# Reading an antibody interface with a SiaC family protein

The target is a SiaC family regulatory phosphoprotein domain-containing protein from Bacteroidota: MEKISIEPTKKSLEVECAPGYFKLSGNSILSDPRKFFKPIVEWVEVYVQQPEELTTIDLKLEYVDTASVQSVFDIMRMFKPLQEQDKEVAVNFYFEFDDPELLELGEIMEGRLGIKFNFIEYQ

The starting binder is an antibody Fv: VH: QVQLVQSGAEVKKPGASVKVSCKAFGYTFIKASIHWVRQAPGQGLEWVGWISTYAGETNYAQKFQGRVTMTRDTSISTAYMELSRLRSDDTAVYYCARLKLPLLRLDIWGQGTMVTVSS VL: DIQMTQSPSSVSASVGDRVTIACRASESISFFLNWYQQRPGKAPQLLIYAADVLHSGVPSRFSGSGSGTDFTLTINSLQPEDFATYYCQQDYTNHTTFGGGTKLEIK

A model of the two together, with the target as the first chain:
């Protein structure tokens, strides 16, 4: 399947979608976040039909607005069925050392999704 | 201590504008957005809009589009809400509140600013 | 915009009673639902976020439940300080909305 690679801006995430690898990084403060996330959701919908044995997911979120948090959560939920198919899902959730609120978001997502996150402090 | 301190009460005539300030203390201002919520006497809470303190992006409730402007000054950790073409039904207490990102909750509220619009 | 409907609009209860307040969203908001308490003449205060997580310092007699469109705030063993107005709020979209409020009065 075709890869997606989106460069970051001050207001929009860096995105990588490839077989076995998924990345969201940076800021998301968008007037129309559903339009931004739509091709990403569609990519993931196709990927999860024939996933790799290991899917690595990197989440390095900095500043994300309300609708972006919801979109990220909904995308992550799409990976949950892979575990029921005995496919490994490895989630790396990055947070800055002085950002306990982002860590709490990751912990809530982990608990609500039932997918284990690897929490990685940086800086 | 984390707190939001708002400017004092205002009395305005119909057709005028009001600008309310909200100064943040005790946290990194650009790491949390500011929401504005109003409450008319005896009424419930009504969301007016929000501003991203990091990027300056705004979102306004449809009812206020074209009449409200939200700004911030990061050098003094202060957010502002200006409401123009005031009407008597704009009489309300106006609150600022911190949205604790990314966990999507208004965890710290200012004391409120009473804006009275009367002829 | 997502409409939030609270019921009842008011309730009379006695100290020690158990009270349940409902909040319904016009479309699914997953778990992105907050509860606020407002005492007369005061600013609102956060009670519960993410549908069921107690904010720091909130007594354990408060609890939240629900997901999707139907949410509940429960107060077990009412105390005198609990007589206030309660608001739900969806924070699922950038255009957040509040419920109409539930006034809890002493019987």
């Amino acid at each position: 399947m075709e890869k997606i690679s989106i460069e970051p801006t001050k207001k929009s995430l860096e995105v990588e979608c490839a077989p076995g690898y998924f990345k969201l990084s940076g800021n998301s403060i968008l007037s129309d976040p559903r339009k931004f996330f739509k091709p990403i959701v569609e990519w993931v919908e196709v990927y999860v039909q024939q996933p790799e044995e290991l899917t690595t997911i990197d989440l390095k979120l900095e500043y994300v607005d309300t609708a972006s948090v919801q979109s990220v959560f909904d995308i992550m939920r799409m990976f949950k069925p892979l575990q029921e198919q005995d496919k490994e899902v490895a989630v790396n959730f990055y947070f800055e050392f002085d950002d306990p609120e982002l860590l709490e978001l990751g912990e809530i997502m982990e608990g609500r999704l039932g997918i284990k996150f690897n929490f990685i402090e940086y800086q | 201590q984390v707190q939001l301190v708002q400017s004092g009460a205002e009395v305005k005539k119909p057709g005028a504008s009001v600008k309310v300030s909200c100064k943040a203390f005790g946290y990194t201002f650009i790491k949390a957005s500011i929401h504005w919520v109003r409450q008319a006497p005896g009424q419930g809470l009504e969301w007016v809009g929000w501003i991203s303190t990091y990027a300056g992006e705004t979102n306004y409730a449809q009812k206020f589009q074209g009449r409200v402007t939200m700004t911030r000054d990061t050098s003094i950790s202060t957010a502002y809400m200006e409401l123009s073409r005031l009407r008597s039904d704009d009489t309300a207490v106006y609150y600022c509140a911190r949205l604790k990102l990314p966990l999507l909750r208004l965890d710290i509220w200012g004391q409120g600013t009473m804006v009275t619009v009367s002829s | 915009d997502i409409q939030m409907t609270q019921s009842p609009s008011s309730v009379s209860a006695s100290v020690g009673d158990r009270v349940t307040i409902a909040c319904r969203a016009s479309e699914s908001i997953s778990f992105f639902l907050n509860w606020y308490q407002q005492r007369p003449g005061k600013a609102p205060q956060l009670l519960i976020y993410a549908a069921d997580v107690l904010h720091s310092g909130v007594p354990s007699r408060f609890s939240g439940s629900g997901s999707g469109t139907d949410f509940t705030l429960t107060i077990n063993s009412l105390q005198p300080e609990d007589f206030a107005t309660y608001y739900c709020q969806q924070d699922y979209t950038n255009h957040t909305t509040f419920g109409g409020g539930t006034k809890l009065e002493i019987k």

The site combines target loops, including K11, I29 and Y63 to D65, with helices bearing hydrophobic F73, L105 and I108 and charged E101, E104 and R112. Binder residues are labelled heavy or light and numbered sequentially along each chain.

All structures and binding outcomes here are computed, not measured. Each candidate is built on, and compared with, the baseline: the best design so far.

## The CDR3 loops and the target's center

Combining heavy P102->M, light F32->Q and light N94->L is predicted to harm binding. In the baseline, the proline rests against target E101, L102 and L105, the phenylalanine against V69 and Q70, and the asparagine hydrogen-bonds to D65 and the A67 backbone. The candidate cannot be placed reliably, so its new contacts are unknown.

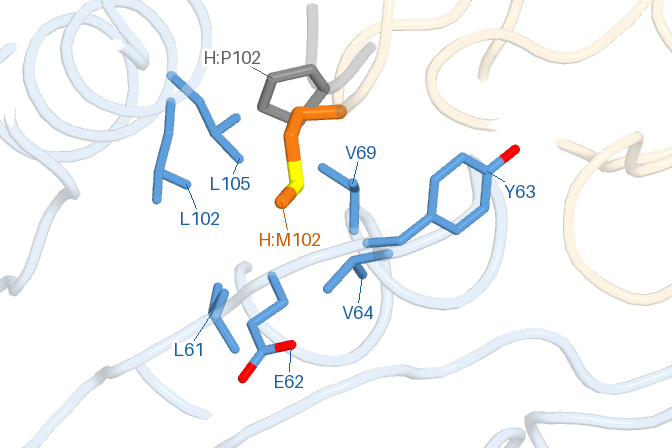
Heavy P102->M near target V64, L102 and L105, with the old side chain gray, the new one orange and target residues blue. The close-ups each come from a single predicted structure, whose polar contacts are dashed; the text goes by what most predictions agree on, which may be fewer bonds.

Light T96->F yields a tighter predicted binder. Threonine makes no consistent contact, whereas the larger ring reaches target T66. That packing apparently outweighs the loss of light D91's hydrogen bond to the same residue, and the replacement joins the baseline.

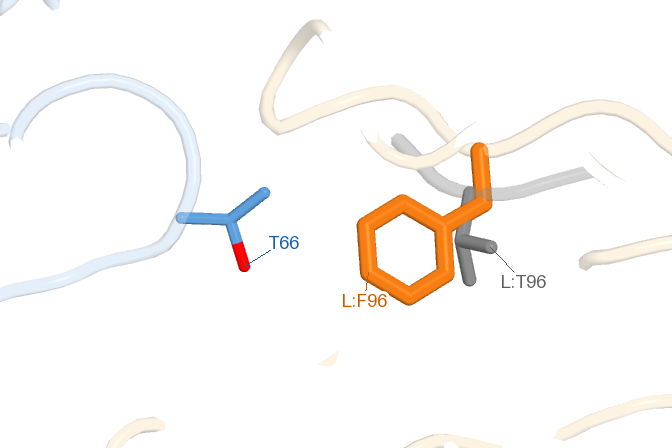
Light T96->F beside target T66.

Together, heavy P102->I, light T93->L and light N94->F are expected to hinder binding. Isoleucine adds contact with target E101, while light position 93 stays peripheral. Phenylalanine reaches target S31 but gives up asparagine's hydrogen bonds to D65 and the A67 backbone, a plausible cost. The baseline stands.

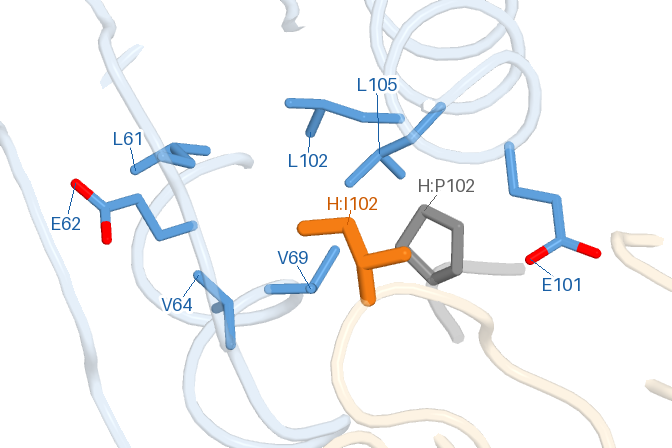
Heavy P102->I near target E101, L102 and L105.

If we introduce heavy E57->V and heavy P102->K, we see tighter modelled binding. Valine gives up a salt bridge to target K11 but still packs there and on I29, adding S31. Lysine lies along target E62 to V64, pairs its backbone with that of V64 and forms a salt bridge to D99. Either replacement could drive the gain, and both carry forward.

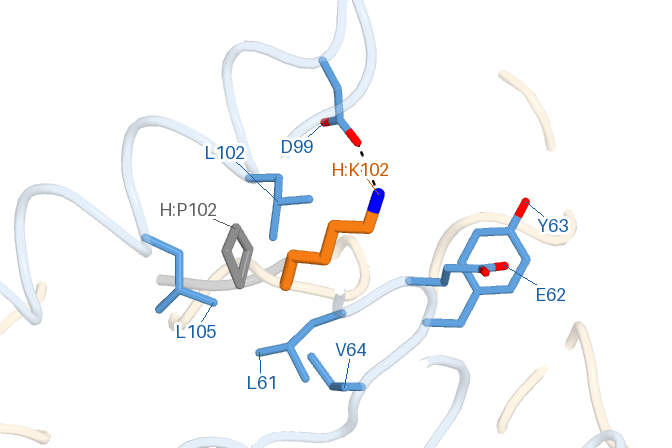
Heavy P102->K near target E62, Y63, V64 and D99.

Heavy K102->P with light D91->T is flagged as probably far looser than the baseline in the prediction. Proline returns to target E101 and L105, surrendering the bonds to D99 and V64. Light T91 gains a backbone hydrogen bond to target Q70, but heavy R105 loses its salt bridge to target E104 and light N94 its hydrogen bond to target D65. The pair is set aside.

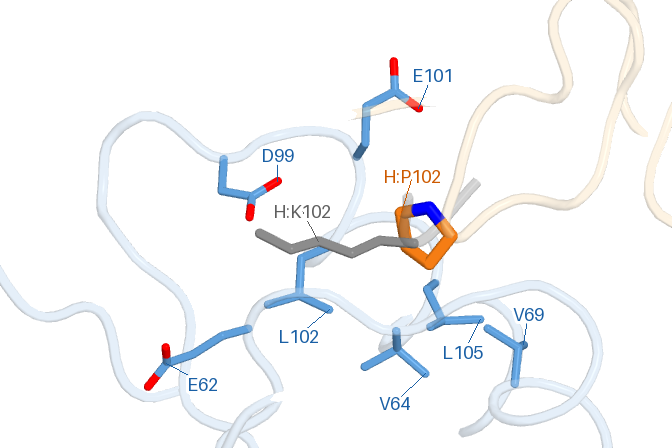
Heavy K102->P near target V64, D99, E101 and L105.

On its own, light D91->T is predicted to be harmful, leaving the baseline unchanged. Aspartate packs against target T66, which threonine only grazes, and heavy K102 loses its packing on target V64. The previous candidate's larger drop suggests that proline adds a cost in that setting.

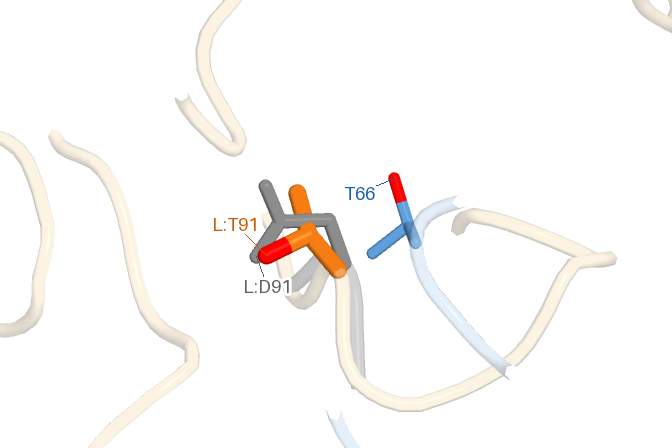
Light D91->T beside target T66.

## Around target K11, T66 and Q70

Applying heavy A55->D and light Y92->S yields a looser predicted binder, so neither is kept. Aspartate forms a salt bridge to target K11 but loses alanine's contact with I29, and heavy V57 leaves both residues. Serine still touches target Q70, without tyrosine's hydrogen bond. The new charge pair seems insufficient to repay these losses.

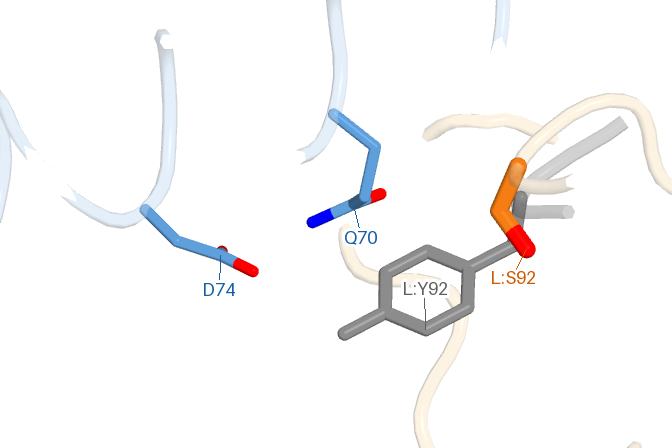
Light Y92->S near target Q70 and D74.

For this binder, heavy A55->S, heavy L103->Q and light F96->Y hinder modelled binding. The glutamine's backbone and the tyrosine both hydrogen-bond to target T66. However, heavy positions 55 and 57 lose target I29, and light F32 loses target V69. Trading hydrophobic packing for polar bonds may be unfavorable here, and the candidate is dropped.

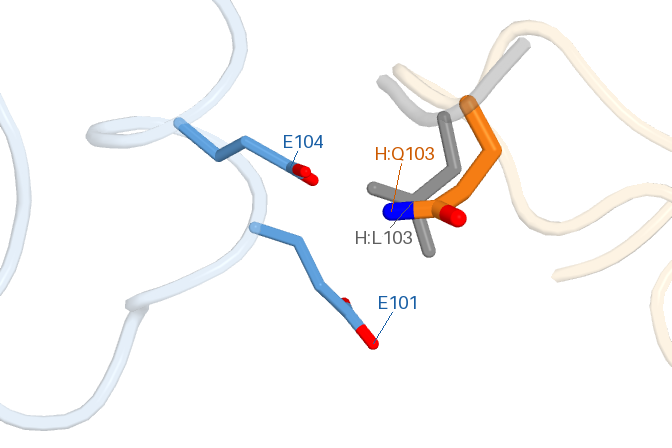
Heavy L103->Q near target E101 and E104.

If we introduce heavy R105->L and light F96->W, predicted binding becomes far looser. Leucine cannot keep arginine's salt bridge to target E104, and tryptophan may be too bulky where phenylalanine meets target T66. Without a dependable model of the complex, both explanations are tentative. The baseline holds.

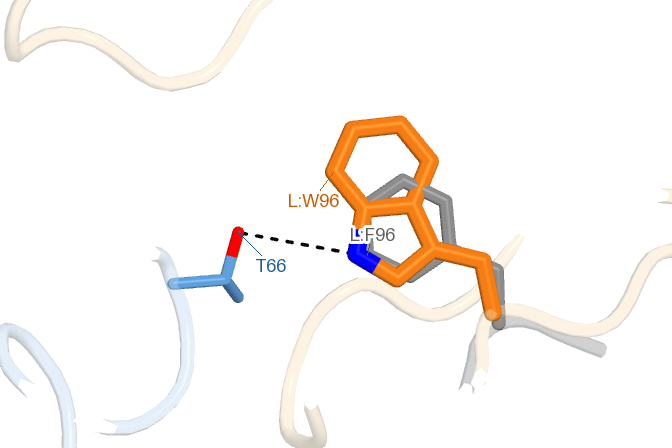
Light F96->W beside target T66.

## The I108 and R112 patch and the heavy CDR3

Light F31->Q is flagged as probably far looser than the baseline in modelled binding, and is discarded. The original ring lies against target F73, I108 and R112. The candidate has no trustworthy placement, but polar glutamine is probably a poor substitute on this largely hydrophobic patch.

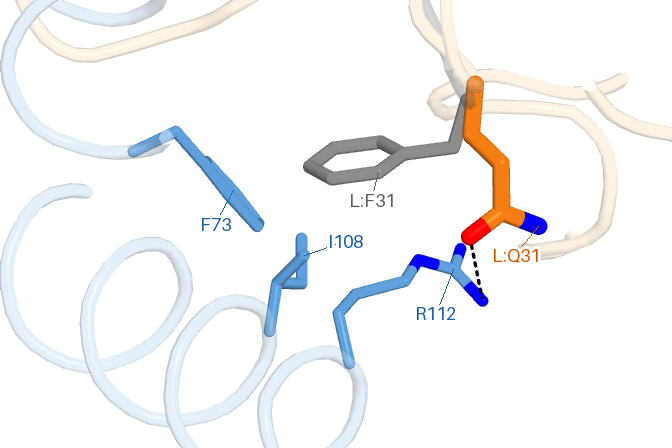
Light F31->Q near target F73, I108 and R112.

Combining heavy K102->P, light V53->K and light D91->T is predicted to be greatly beneficial, and all three enter the baseline. Proline again trades the bonds to target D99 and V64 for packing on E101 and L105, and the threonine's backbone bonds to target Q70. Where light V53 only brushes target E104 and R112, lysine packs against I108.

The same combination without light V53->K fares far worse, so this lysine makes the difference in that background. Its long chain offers reach, and its charge may suit nearby target E104, though no salt bridge appears. The contacts explain only part of so large a swing.

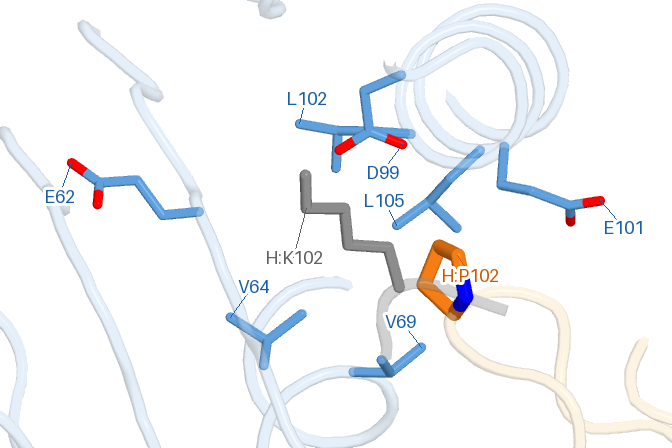
Heavy K102->P among target V64, D99, E101 and L105.

Heavy L101->N with light D52->W yields a far looser predicted binder and is not retained. Asparagine exchanges packing on target Y63 and D65 for hydrogen bonds to Y63 and the V64 backbone. Tryptophan removes the salt bridge to target R112, and light A50's backbone bond to that arginine also disappears. Releasing target R112 is a plausible cause, though the replacements are not separated.

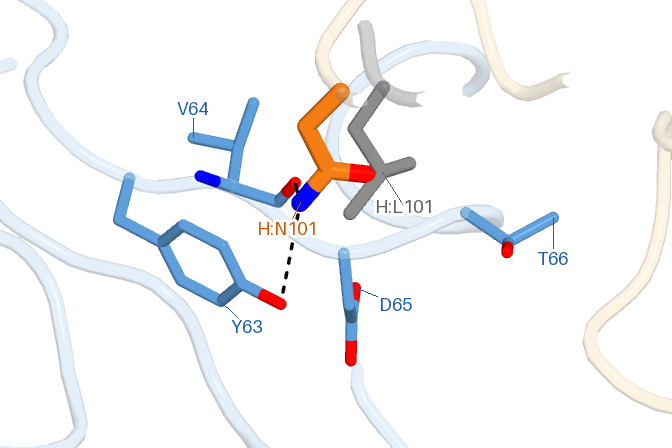
Heavy L101->N near target Y63, V64 and D65.

## Along the helix from T66 to R77

Heavy S33->A, heavy L104->F and light F96->V are together expected to hinder binding severely. Alanine barely reaches target Y63. Heavy F104 keeps leucine's contacts with target T66 and V69 and adds V64 and D65, while light V96 loses touch with the target. The new ring may crowd the site or fail to compensate for the lost one. None is adopted.

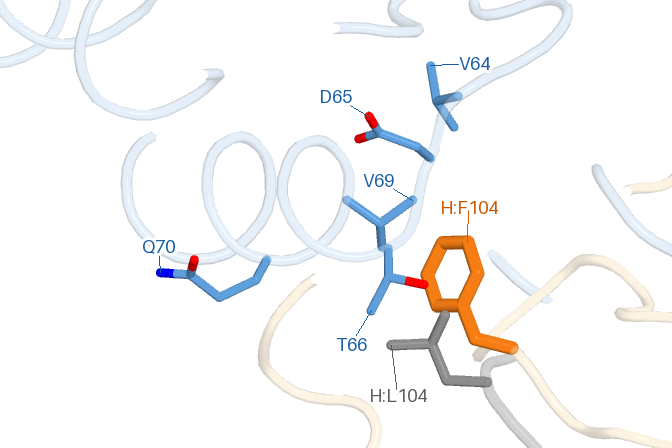
Heavy L104->F near target V64, D65, T66 and V69.

With heavy P102->V, heavy L104->H and light Y92->K, we see far looser computed binding, and the baseline stays. Valine adds target L102, and histidine bonds to the target T66 backbone. Lysine touches target Q70 but loses tyrosine's hydrogen bonds to Q70, D74 and R77. The binder also shifts position, making blame hard to assign.

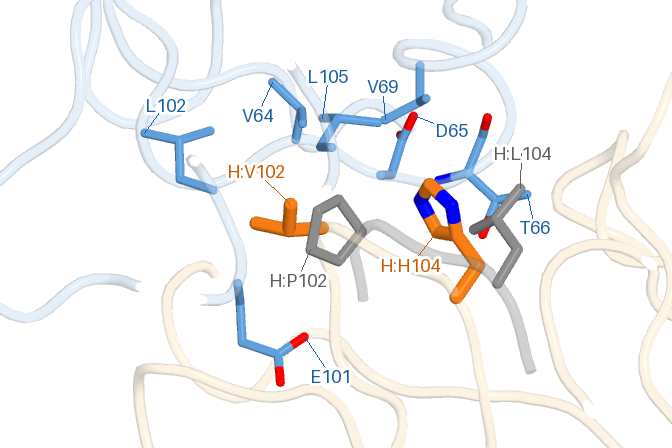
Heavy P102->V and heavy L104->H near target T66, V69, E101 and L105.

The prediction flags light S30->Q with light F32->M as probably far looser than the baseline, so both are dropped. Each position keeps contact with target F73. Glutamine adds target R77 and a hydrogen bond to D74, while methionine adds Q70. These richer contacts do not explain the decline.

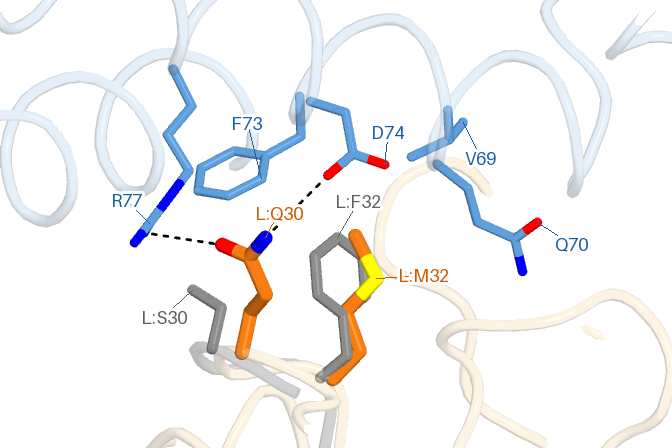
Light S30->Q and light F32->M near target Q70, F73, D74 and R77.

## The acidic face at E101 and E104

Heavy Y54->R, heavy P102->V and heavy L103->D are jointly predicted to be very harmful and are not kept. Arginine touches target Y63 in place of K11 and I29, and valine adds target L102. Aspartate abandons leucine's packing on target E104 and L105 and puts a negative charge beside target E101, which loses its salt bridge to heavy R105. Repulsion probably contributes.

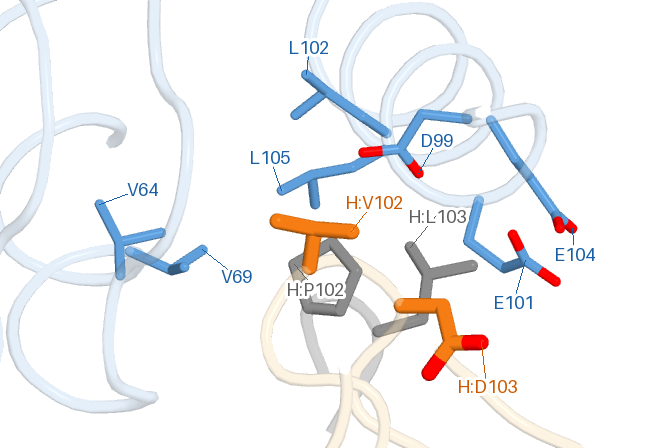
Heavy P102->V and heavy L103->D near target E101, E104 and L105.

## What this target wants

The best design overall carries heavy E57->V and light V53->K, D91->T and T96->F, with heavy position 102 back at proline. It has a confidently modelled interface and is predicted to bind far better than the start.

Its sequence is: VH: QVQLVQSGAEVKKPGASVKVSCKAFGYTFIKASIHWVRQAPGQGLEWVGWISTYAGVTNYAQKFQGRVTMTRDTSISTAYMELSRLRSDDTAVYYCARLKLPLLRLDIWGQGTMVTVSS VL: DIQMTQSPSSVSASVGDRVTIACRASESISFFLNWYQQRPGKAPQLLIYAADKLHSGVPSRFSGSGSGTDFTLTINSLQPEDFATYYCQQTYTNHFTFGGGTKLEIK

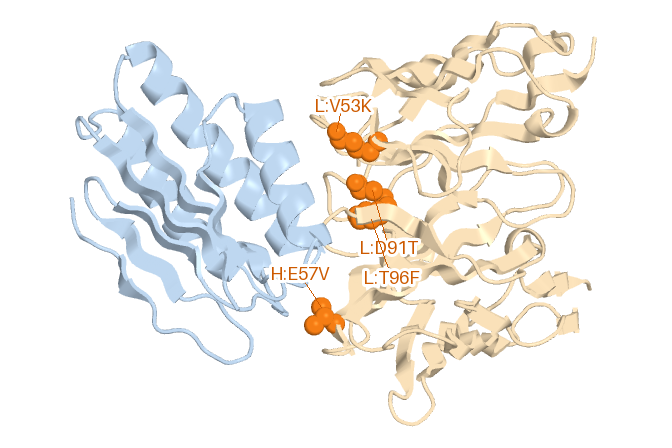
The final complex, with the target pale blue, the binder pale orange and side chains that differ from the start as orange spheres.

The predictions most clearly favor three light chain features: phenylalanine at 31 against target F73, I108 and R112, phenylalanine at 96 against target T66, and lysine at 53 against target I108. That lysine is tested only alongside heavy P102 and light T91, a pair that fares poorly without it.

Less directly, combined replacements favor keeping acidic light D52 opposite target R112, basic heavy R105 near target E101 and E104, and light Y92 hydrogen-bonded to target D74 and R77. They also support leucines at heavy 101, 103 and 104 for packing across the center.

The predictions argue against placing an acid beside target E101 or exchanging established hydrophobic packing for polar side chains. Extra contacts alone are a poor guide, since several candidates gain hydrogen bonds and still rank lower.